Q: A tryptophan stands out on one strand of this site, with a proline-rich loop just beyond it. The target is a fungal mitochondrial inner membrane protease subunit, and its partner is a 94-residue minibinder.

Target: MARRLTPLLTLPLWAVATASVLNDHVLEILSVRGSSMSPTLSSLYHDTGARDTLLVRKYAPTTGLERGDVVAFWAPHRPDHLVVKRVVGLEGDRVTLDERRRPGAEFGARVVVPPGHVWVEGDNWRSSGDSNLYGPVSRSLITGRAVCVVWPLSRWWQRPWEEKWSTRELKTRVEPGFAMG

Starting binder: GPSKKELRDELRRQLKRLIPRMSDLRVKLLVNQLLQGAERGADGDFLFVLDAYARLDGADPERVKAALRDLQIDIFAEFGKDRGRDRDRRYYDD

This is the structural model for those sequences.
């Protein structure tokens, strides 16, 4: 027994190691206001004001980003506001736009997503201010990536954007770019 | 030095001149994206975003970037003053 360090001497080391691991995952919990991601998120917002609350990963939010992920970012159309939208296209993707989502063909019928940018869309095409309005969004404006819903409890730990991606009423067609990068 | 409003107005005016195919609305939205990048400390992002949007609208990206380099310096000096400012983040908006 005298050959081993006492538990009292090793506890600060475990506490430091635990804090270091947790510090790699800066998280945020915020509710989703509005109907732009309906019915995937806050589907009853327009009717009752009900909001889904998300757990959001703020550390390295664009590392390993995939099509279909939900991201939080600084909205070009509403300065100083954070919004959440679905990543529809990644850099190099060829995005074919639906005529109903864009007024006046501002970006033509097809857009190749530039390097360092993403194409984002709200699931509620009728009420979403997204890339169909303001174009590709720089990854530097992305502040977080949605992990799961944490409120209401009936949706606890769910990721509804994974289930509803394939069932959106209007799908923007995406031809993936080269995967070499 | 120039105020935030003066810099915003100058940036908008220059983008309309340099990328004439871009609508007034899209210029406003691009200006917002660029200025938010400057406030968030994304120093290299300004020219990178300009390159991307110039190419999307058929303008010469090198000419656009060269023309705005001095304005970028003034923008980063003025808008960079707010870096690290605590912001109210009680919800994600529409």
């Amino acid at each position: 027994m005298a050959r081993r360090l006492t538990p009292l001497l090793t506890l600060p080391l475990w506490a430091v190691a635990t804090a270091s691991v947790l510090n790699d995952h800066v998280l945020e919990i915020l509710s989703v206001r509005g109907s732009s991601m309906s019915p995937t998120l806050s589907s009853l917002y327009h009717d009752t004001g009900a909001r889904d609350t998300l757990l959001v990963r703020k550390y390295a939010p664009t590392t390993g980003l995939e099509r279909g992920d939900v991201v939080a970012f600084w909205a070009p159309h509403r300065p100083d506001h954070l919004v959440v939208k679905r990543v529809v296209g990644l850099e190099g993707d060829r995005v074919t736009l639906d005529e109903r989502r864009r007024p006046g063909a501002e970006f033509g019928a097809r857009v190749v997503v530039p390097p360092g940018h993403v194409w984002v869309e709200g699931d509620n095409w009728r009420s979403s201010g997204d890339s169909n309005l303001y174009g590709p969004v720089s990854r530097s404006l992305i502040t977080g990536r949605a992990v799961c819903v944490v409120w209401p409890l009936s949706r606890w730990w769910q990721r509804p954007w994974e289930e509803k991606w394939s069932t959106r009423e209007l799908k923007t067609r995406v031809e993936p770019g080269f995967a070499m990068g | 030095g120039p105020s935030k409003k003066e810099l915003r107005d100058e940036l908008r005016r220059q983008l309309k001149r340099l990328i004439p195919r871009m609508s007034d609305l899209r210029v406003k939205l691009l200006v917002n994206q660029l200025l938010q990048g400057a406030e968030r400390g994304a120093d290299g992002d300004f020219l990178f975003v300009l390159d991307a949007y110039a190419r999307l609208d058929g303008a010469d990206p090198e000419r656009v970037k060269a023309a705005l380099r001095d304005l970028q310096i003034d923008i980063f000096a003025e808008f960079g003053k707010d870096r690290g400012r605590d912001r109210d983040r009680r919800y994600y908006d529409d």

How do they meet?

A: Every structure and outcome here is a prediction, with no measurement behind it. The binder's second helix lies against that tryptophan, target Trp74, and the loop around target Pro76. Its third helix covers target Pro114 to His117 and Pro136, while its tail runs along target Ser31 to Ser36.

Q: The tail ends in Asp94, which hydrogen-bonds to target Ser35 and Ser36 and, through its backbone, to Arg33 and Lys85. Is predicted binding worse or better with D94R?

A: Far worse, and the mutant has no reliable bound position. A short carboxylate suits the hydrogen-bond donors of a serine loop, and a long, positive arginine probably cannot stand in for it.

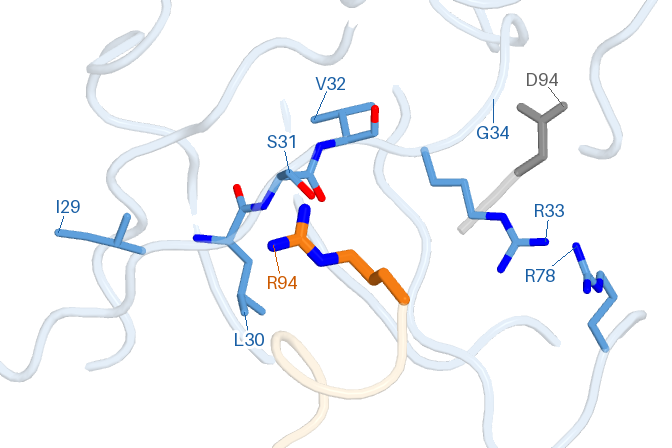
D94R is overlaid on the earlier pose near target Arg33, Gly34 and Arg78, with the old side chain gray, the new one orange and target residues blue. Only one of the repeated predictions is pictured each time, with dashes for its possible hydrogen bonds; only those that persist from model to model count as bonds in the text.

Q: Binder Ser23, in a loop, hydrogen-bonds to target Glu106. Leu29, on the second helix, rests against target His77, Leu133 and Tyr134. Does S23L+L29Y hold on more tightly?

A: Seemingly not; its predicted grip loosens sharply, leaving no trustworthy contacts to read. Tyrosine may be too bulky for the leucine's niche, though either swap could be responsible.

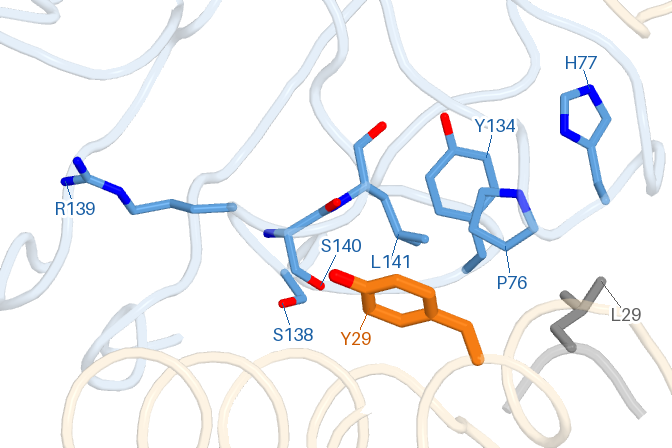
L29Y is overlaid on the earlier pose near target Pro76, His77 and Tyr134.

Q: Gly37, on the same helix, only grazes target Leu141. Which word fits the predicted binding of G37S, stronger or weaker?

A: Weaker, by a wide margin, and its placement is uncertain. The helix may pass too close to the target here to leave room for even a small side chain.

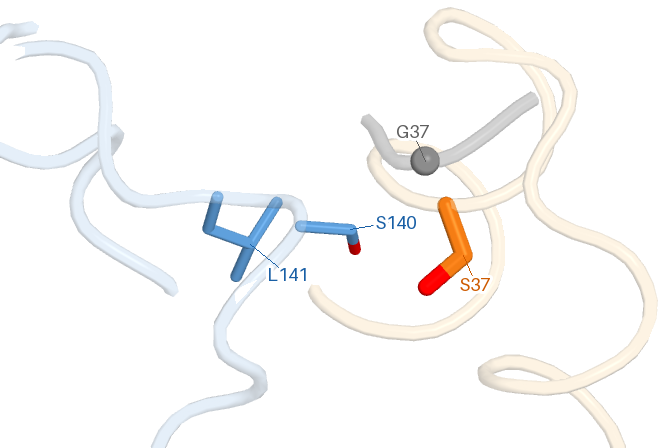
G37S is shown with target Ser140 and Leu141.

Q: L29D+R40M changes Leu29 again, along with binder Arg40, which leans on target Trp74 and forms a salt bridge with target Asp80. Does the binder hold on any differently?

A: Yes, it is predicted to lose much of its hold, with no dependable pose. Burying a charge in the leucine's place would probably be costly, and methionine cannot form the salt bridge, but their effects aren't separated.

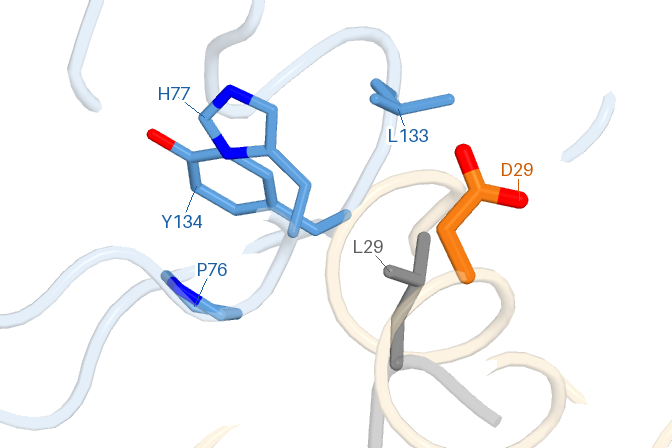
L29D is overlaid on the earlier pose among target Pro76, His77, Leu133 and Tyr134.

Q: Second-helix Arg26 lies against target Glu106 and Phe107, and Arg90 in the tail brushes target Leu30 and Ser31. Can you tell me whether R26K+R90F improves or worsens binding?

A: It greatly worsens predicted binding, and no convincing complex forms. Lysine keeps the charge but lacks arginine's flat end, which may suit the target's phenylalanine. The new ring might also disturb the tail.

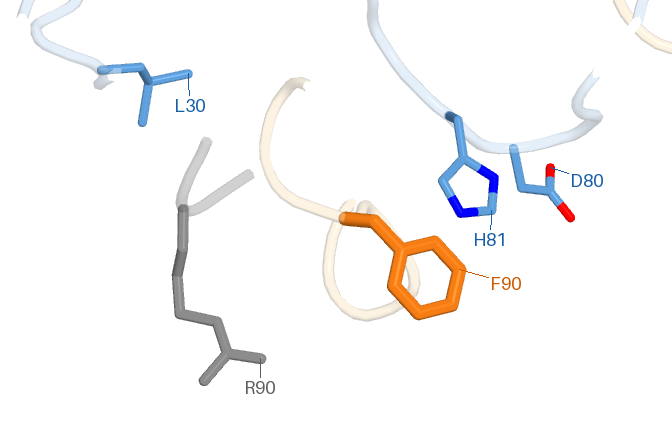
R90F is overlaid on the earlier pose near target Leu30, Asp80 and His81.

Q: Glu39, on the second helix, sits near target Asp80, another negative charge. Following E39R, how does the binder compare with the best design so far?

A: It is predicted to bind better, so E39R is carried forward. Arg39 forms a salt bridge with target Asp80, and replacing repulsion with attraction probably explains the gain. Binder Arg40 and Arg87 give up their own bridges to that aspartate, and Arg40 bonds to the backbone of target Ser140. Binder Gln36 trades its bond to the aspartate's backbone for contact with target Trp74.

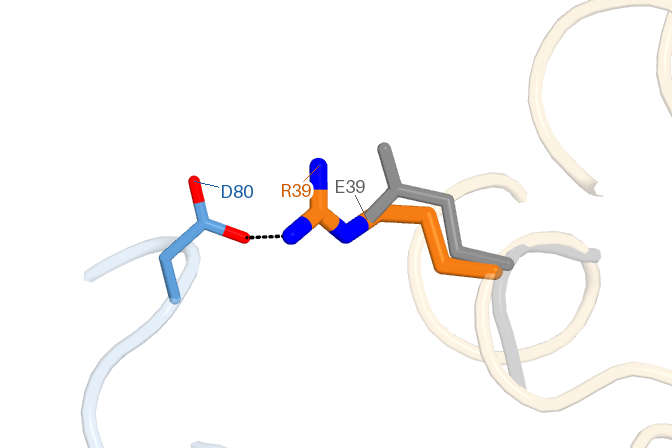
E39R is shown with target Asp80.

Q: Second-helix Leu25 lightly touches target Glu106 and Leu133, while third-helix Asp43 has no lasting contact. Is predicted binding worse or better with L25V+D43I?

A: Far worse, with no clear placement. Such sparse contacts don't explain it. Both new side chains branch close to the backbone, which might unsettle the binder's helices.

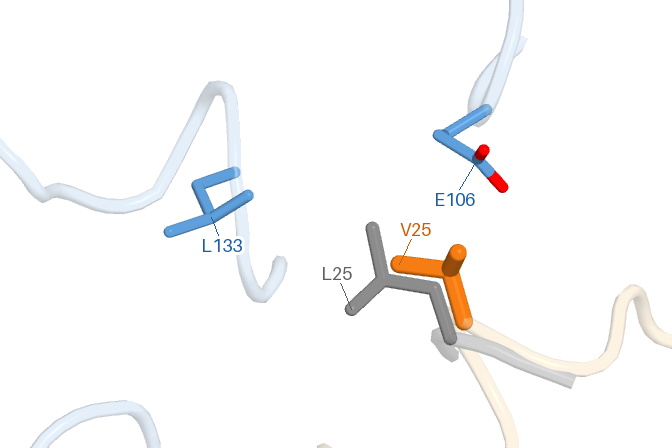
L25V is overlaid on the earlier pose near target Glu106 and Leu133.

Q: Third-helix Tyr53 rests on target Pro136 and hydrogen-bonds to the backbone there and at Tyr134. In the tail, Tyr91 lies against target Arg33 and bonds to it. Does Y53E+Y91L hold on more tightly?

A: Seemingly not; the modelled grip is much looser and the pose unreliable. Each tyrosine offers both a ring and a hydrogen-bonding hydroxyl, so losing either could matter.

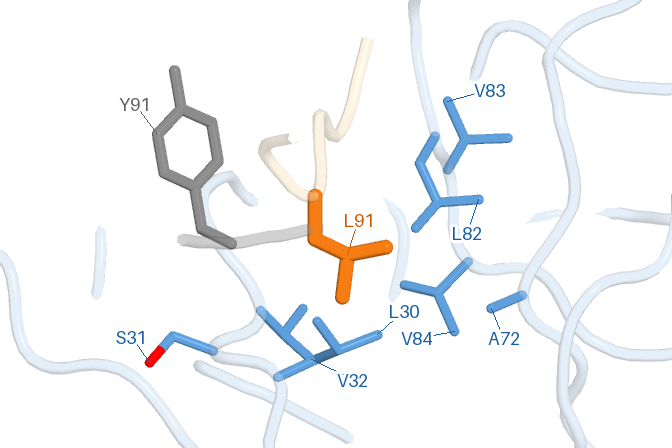
Y91L is shown with target Leu30, Val32, Leu82 and Val84.

Q: Leu56, further along the third helix, also meets target Pro136. Is L56S predicted to bind more strongly or more weakly?

A: Much more weakly, without a settled position. Serine is probably too small and polar to cover the proline ring as leucine does.

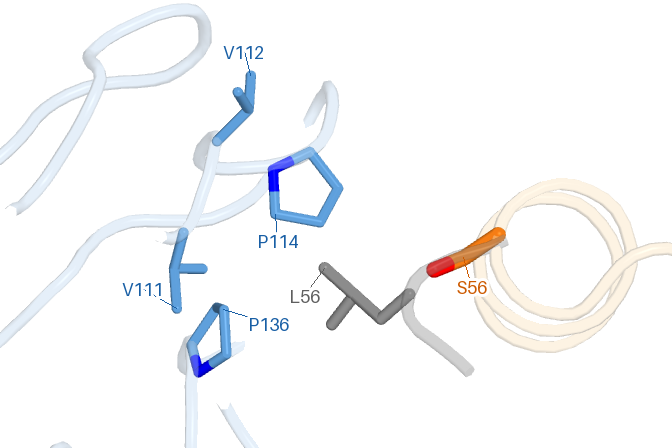
L56S is shown with target Val111, Pro114 and Pro136.

Q: Val49, on that helix, just reaches target His117 and Ser138. If we swap in V49K, does the binder hold on any differently?

A: Yes, its computed hold drops steeply, and its new contacts can't be trusted. A long, charged lysine may have neither room nor enough water there.

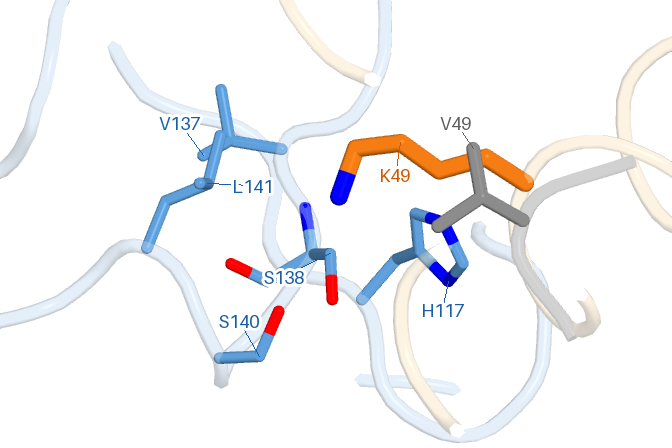
V49K is overlaid on the earlier pose near target His117, Ser138 and Leu141.

Q: R26E+R90H returns to the binder arginines beside target Glu106 and Phe107, and Leu30 and Ser31. Does it improve or worsen binding?

A: It worsens it severely in the prediction, which finds no reliable arrangement. Glutamate could repel target Glu106. Both mutants at position 26 also change position 90, however, so neither arginine's role is isolated.

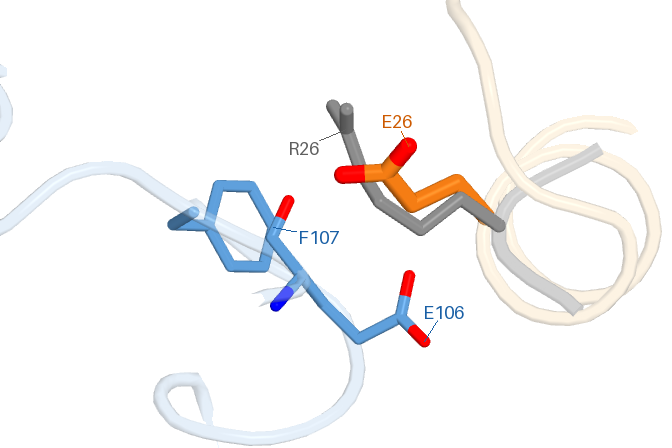
R26E is overlaid on the earlier pose beside target Glu106 and Phe107.

Q: Second-helix Gln36 nestles against target Trp74 and Leu141, and the tail's Tyr91 against target Arg33. Following Q36N+Y91D, how does the binder compare with the best design so far?

A: It is predicted to bind far worse, even though Asp91 forms salt bridges with target Arg33 and Arg51. The shorter Asn36 keeps target Trp74 but loses Leu141, and binder Asp94 loses its backbone pairing with target Arg33. These losses may outweigh the bridges and the few contacts gained elsewhere.

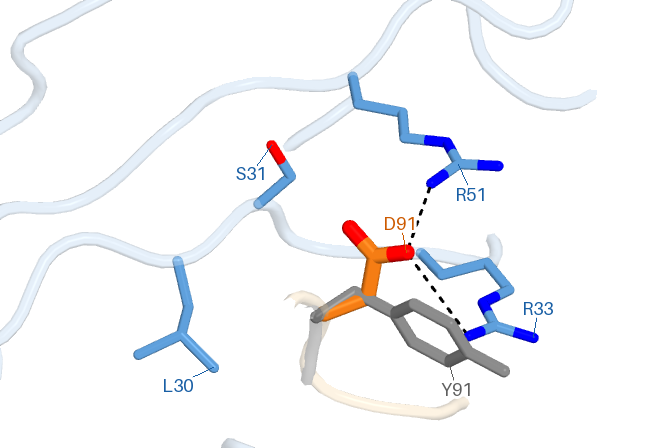
Y91D is shown with target Arg33 and Arg51.

Q: Gly44, early in the third helix, makes no consistent contact with the target. Is predicted binding worse or better with G44S?

A: Far worse. Serine finds no steady partner either, while binder Tyr53 and Leu56 lose their packing against target Pro136, and binder Asp45 settles onto target Ser140. That suggests a shift in how the helix sits.

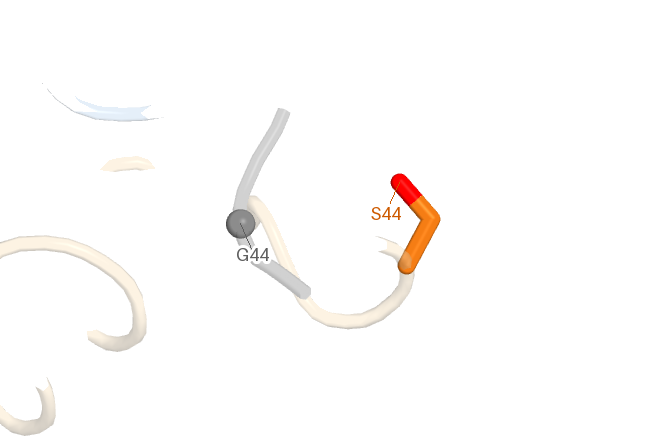
G44S is shown with the old binder overlaid on the new pose and no target residue close enough to draw.

Q: S23Q+L29H replaces the serine bonded to target Glu106 and the leucine among target His77, Leu133 and Tyr134. Does this mutant hold on more tightly?

A: Seemingly not; its expected grip is far looser, and its position unresolved. Tyrosine, aspartate and histidine all fare poorly at binder position 29, consistent with a niche that prefers leucine, although each comes with a second swap.

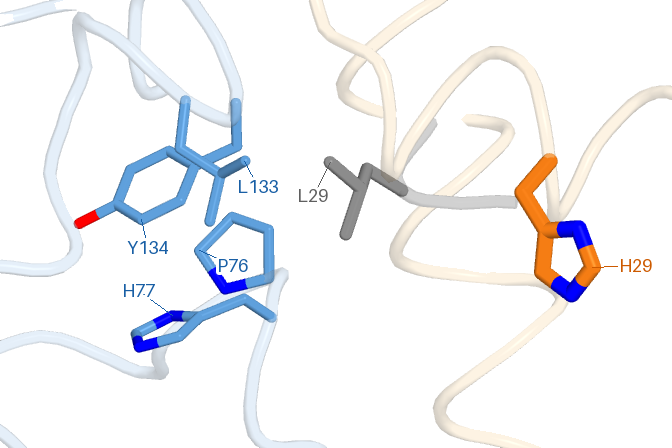
L29H is overlaid on the earlier pose among target Pro76, His77, Leu133 and Tyr134.

Q: Back at binder Gly44, which has no regular target partner, does G44Q make predicted binding stronger or weaker?

A: Much weaker. Glutamine gains no stable contact itself. Some appear elsewhere, but binder Leu29, Asn32 and Arg40 lose their packing against target Leu133, Pro76 and Trp74, respectively. As with serine, adding a side chain may alter how the helices sit.

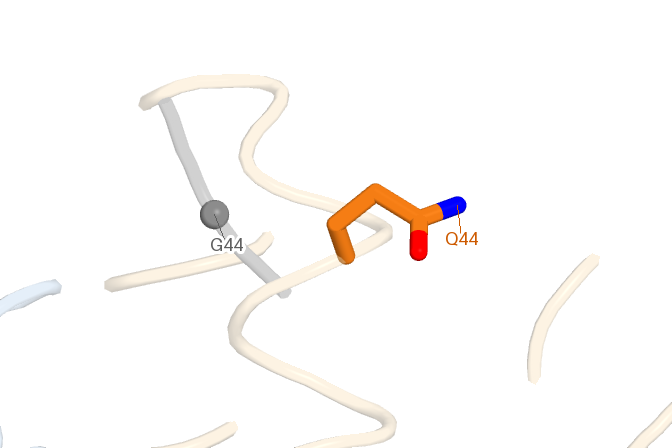
G44Q is shown with the old binder overlaid on the new pose and no target residue within drawing range.

Q: Third-helix Phe48 covers target Pro115, Gly116 and His117, and its neighbour Val49 skims target His117 and Ser138. With F48L+V49T, does the binder hold on any differently?

A: Yes, it is predicted to hold on better, and both swaps are kept. Leu48 only grazes that loop, but Thr49 hydrogen-bonds to target His117. Binder Gln33 gains a bond to the backbone of target Pro136, and binder Asp45 rests against target Ser140. Unlike lysine, threonine adds a polar group at about valine's size, which may explain the gain, though neither swap can be credited alone.

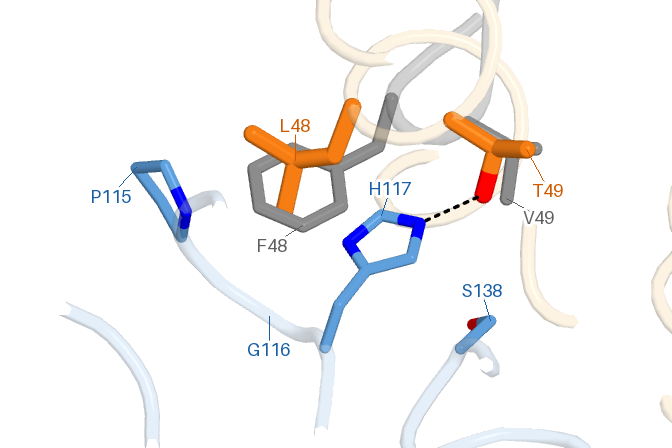
F48L+V49T is shown with target Pro115, Gly116, His117 and Ser138.

Q: Which design comes out best overall?

A: The one carrying E39R+F48L+V49T, which is predicted to bind far better than the start and has a confidently modelled interface.

Its sequence: GPSKKELRDELRRQLKRLIPRMSDLRVKLLVNQLLQGARRGADGDFLLTLDAYARLDGADPERVKAALRDLQIDIFAEFGKDRGRDRDRRYYDD

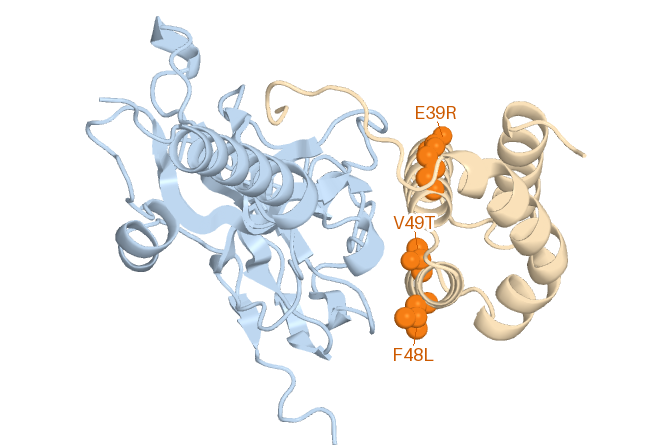
The whole final complex shows the target in pale blue and the binder in pale orange, with side chains that differ from the start as orange spheres.

Q: What does this target want from a binder?

A: The predictions favor a tail that pairs backbone to backbone with target Ser31, Arg33 and Leu82. Binder Tyr92 sets its ring in a nonpolar patch including target Leu30, Val32 and Val84, and binder Asp93 bridges to target Arg33 and Arg78, though no mutant tests either. At binder position 94, the target's serine loop prefers aspartate to arginine.

On the binder's helices, they favor nonpolar Leu56 against target Pro136 and, on the less direct evidence of paired swaps, Arg26, Leu29, Gln36 and Tyr53. Near target His117, they favor a small hydrogen-bonding Thr49 together with Leu48. Near target Asp80, binder position 39 does better as arginine than glutamate. Its salt bridge is absent from the final model, so removing the repulsion may be what counts.

They argue against side chains at binder Gly37 and Gly44, a long charged residue at 49, and a small polar one at 56. They also caution against judging a swap by its own contacts: a mutant can gain salt bridges and still fare far worse, and a position with no steady target contact can matter greatly.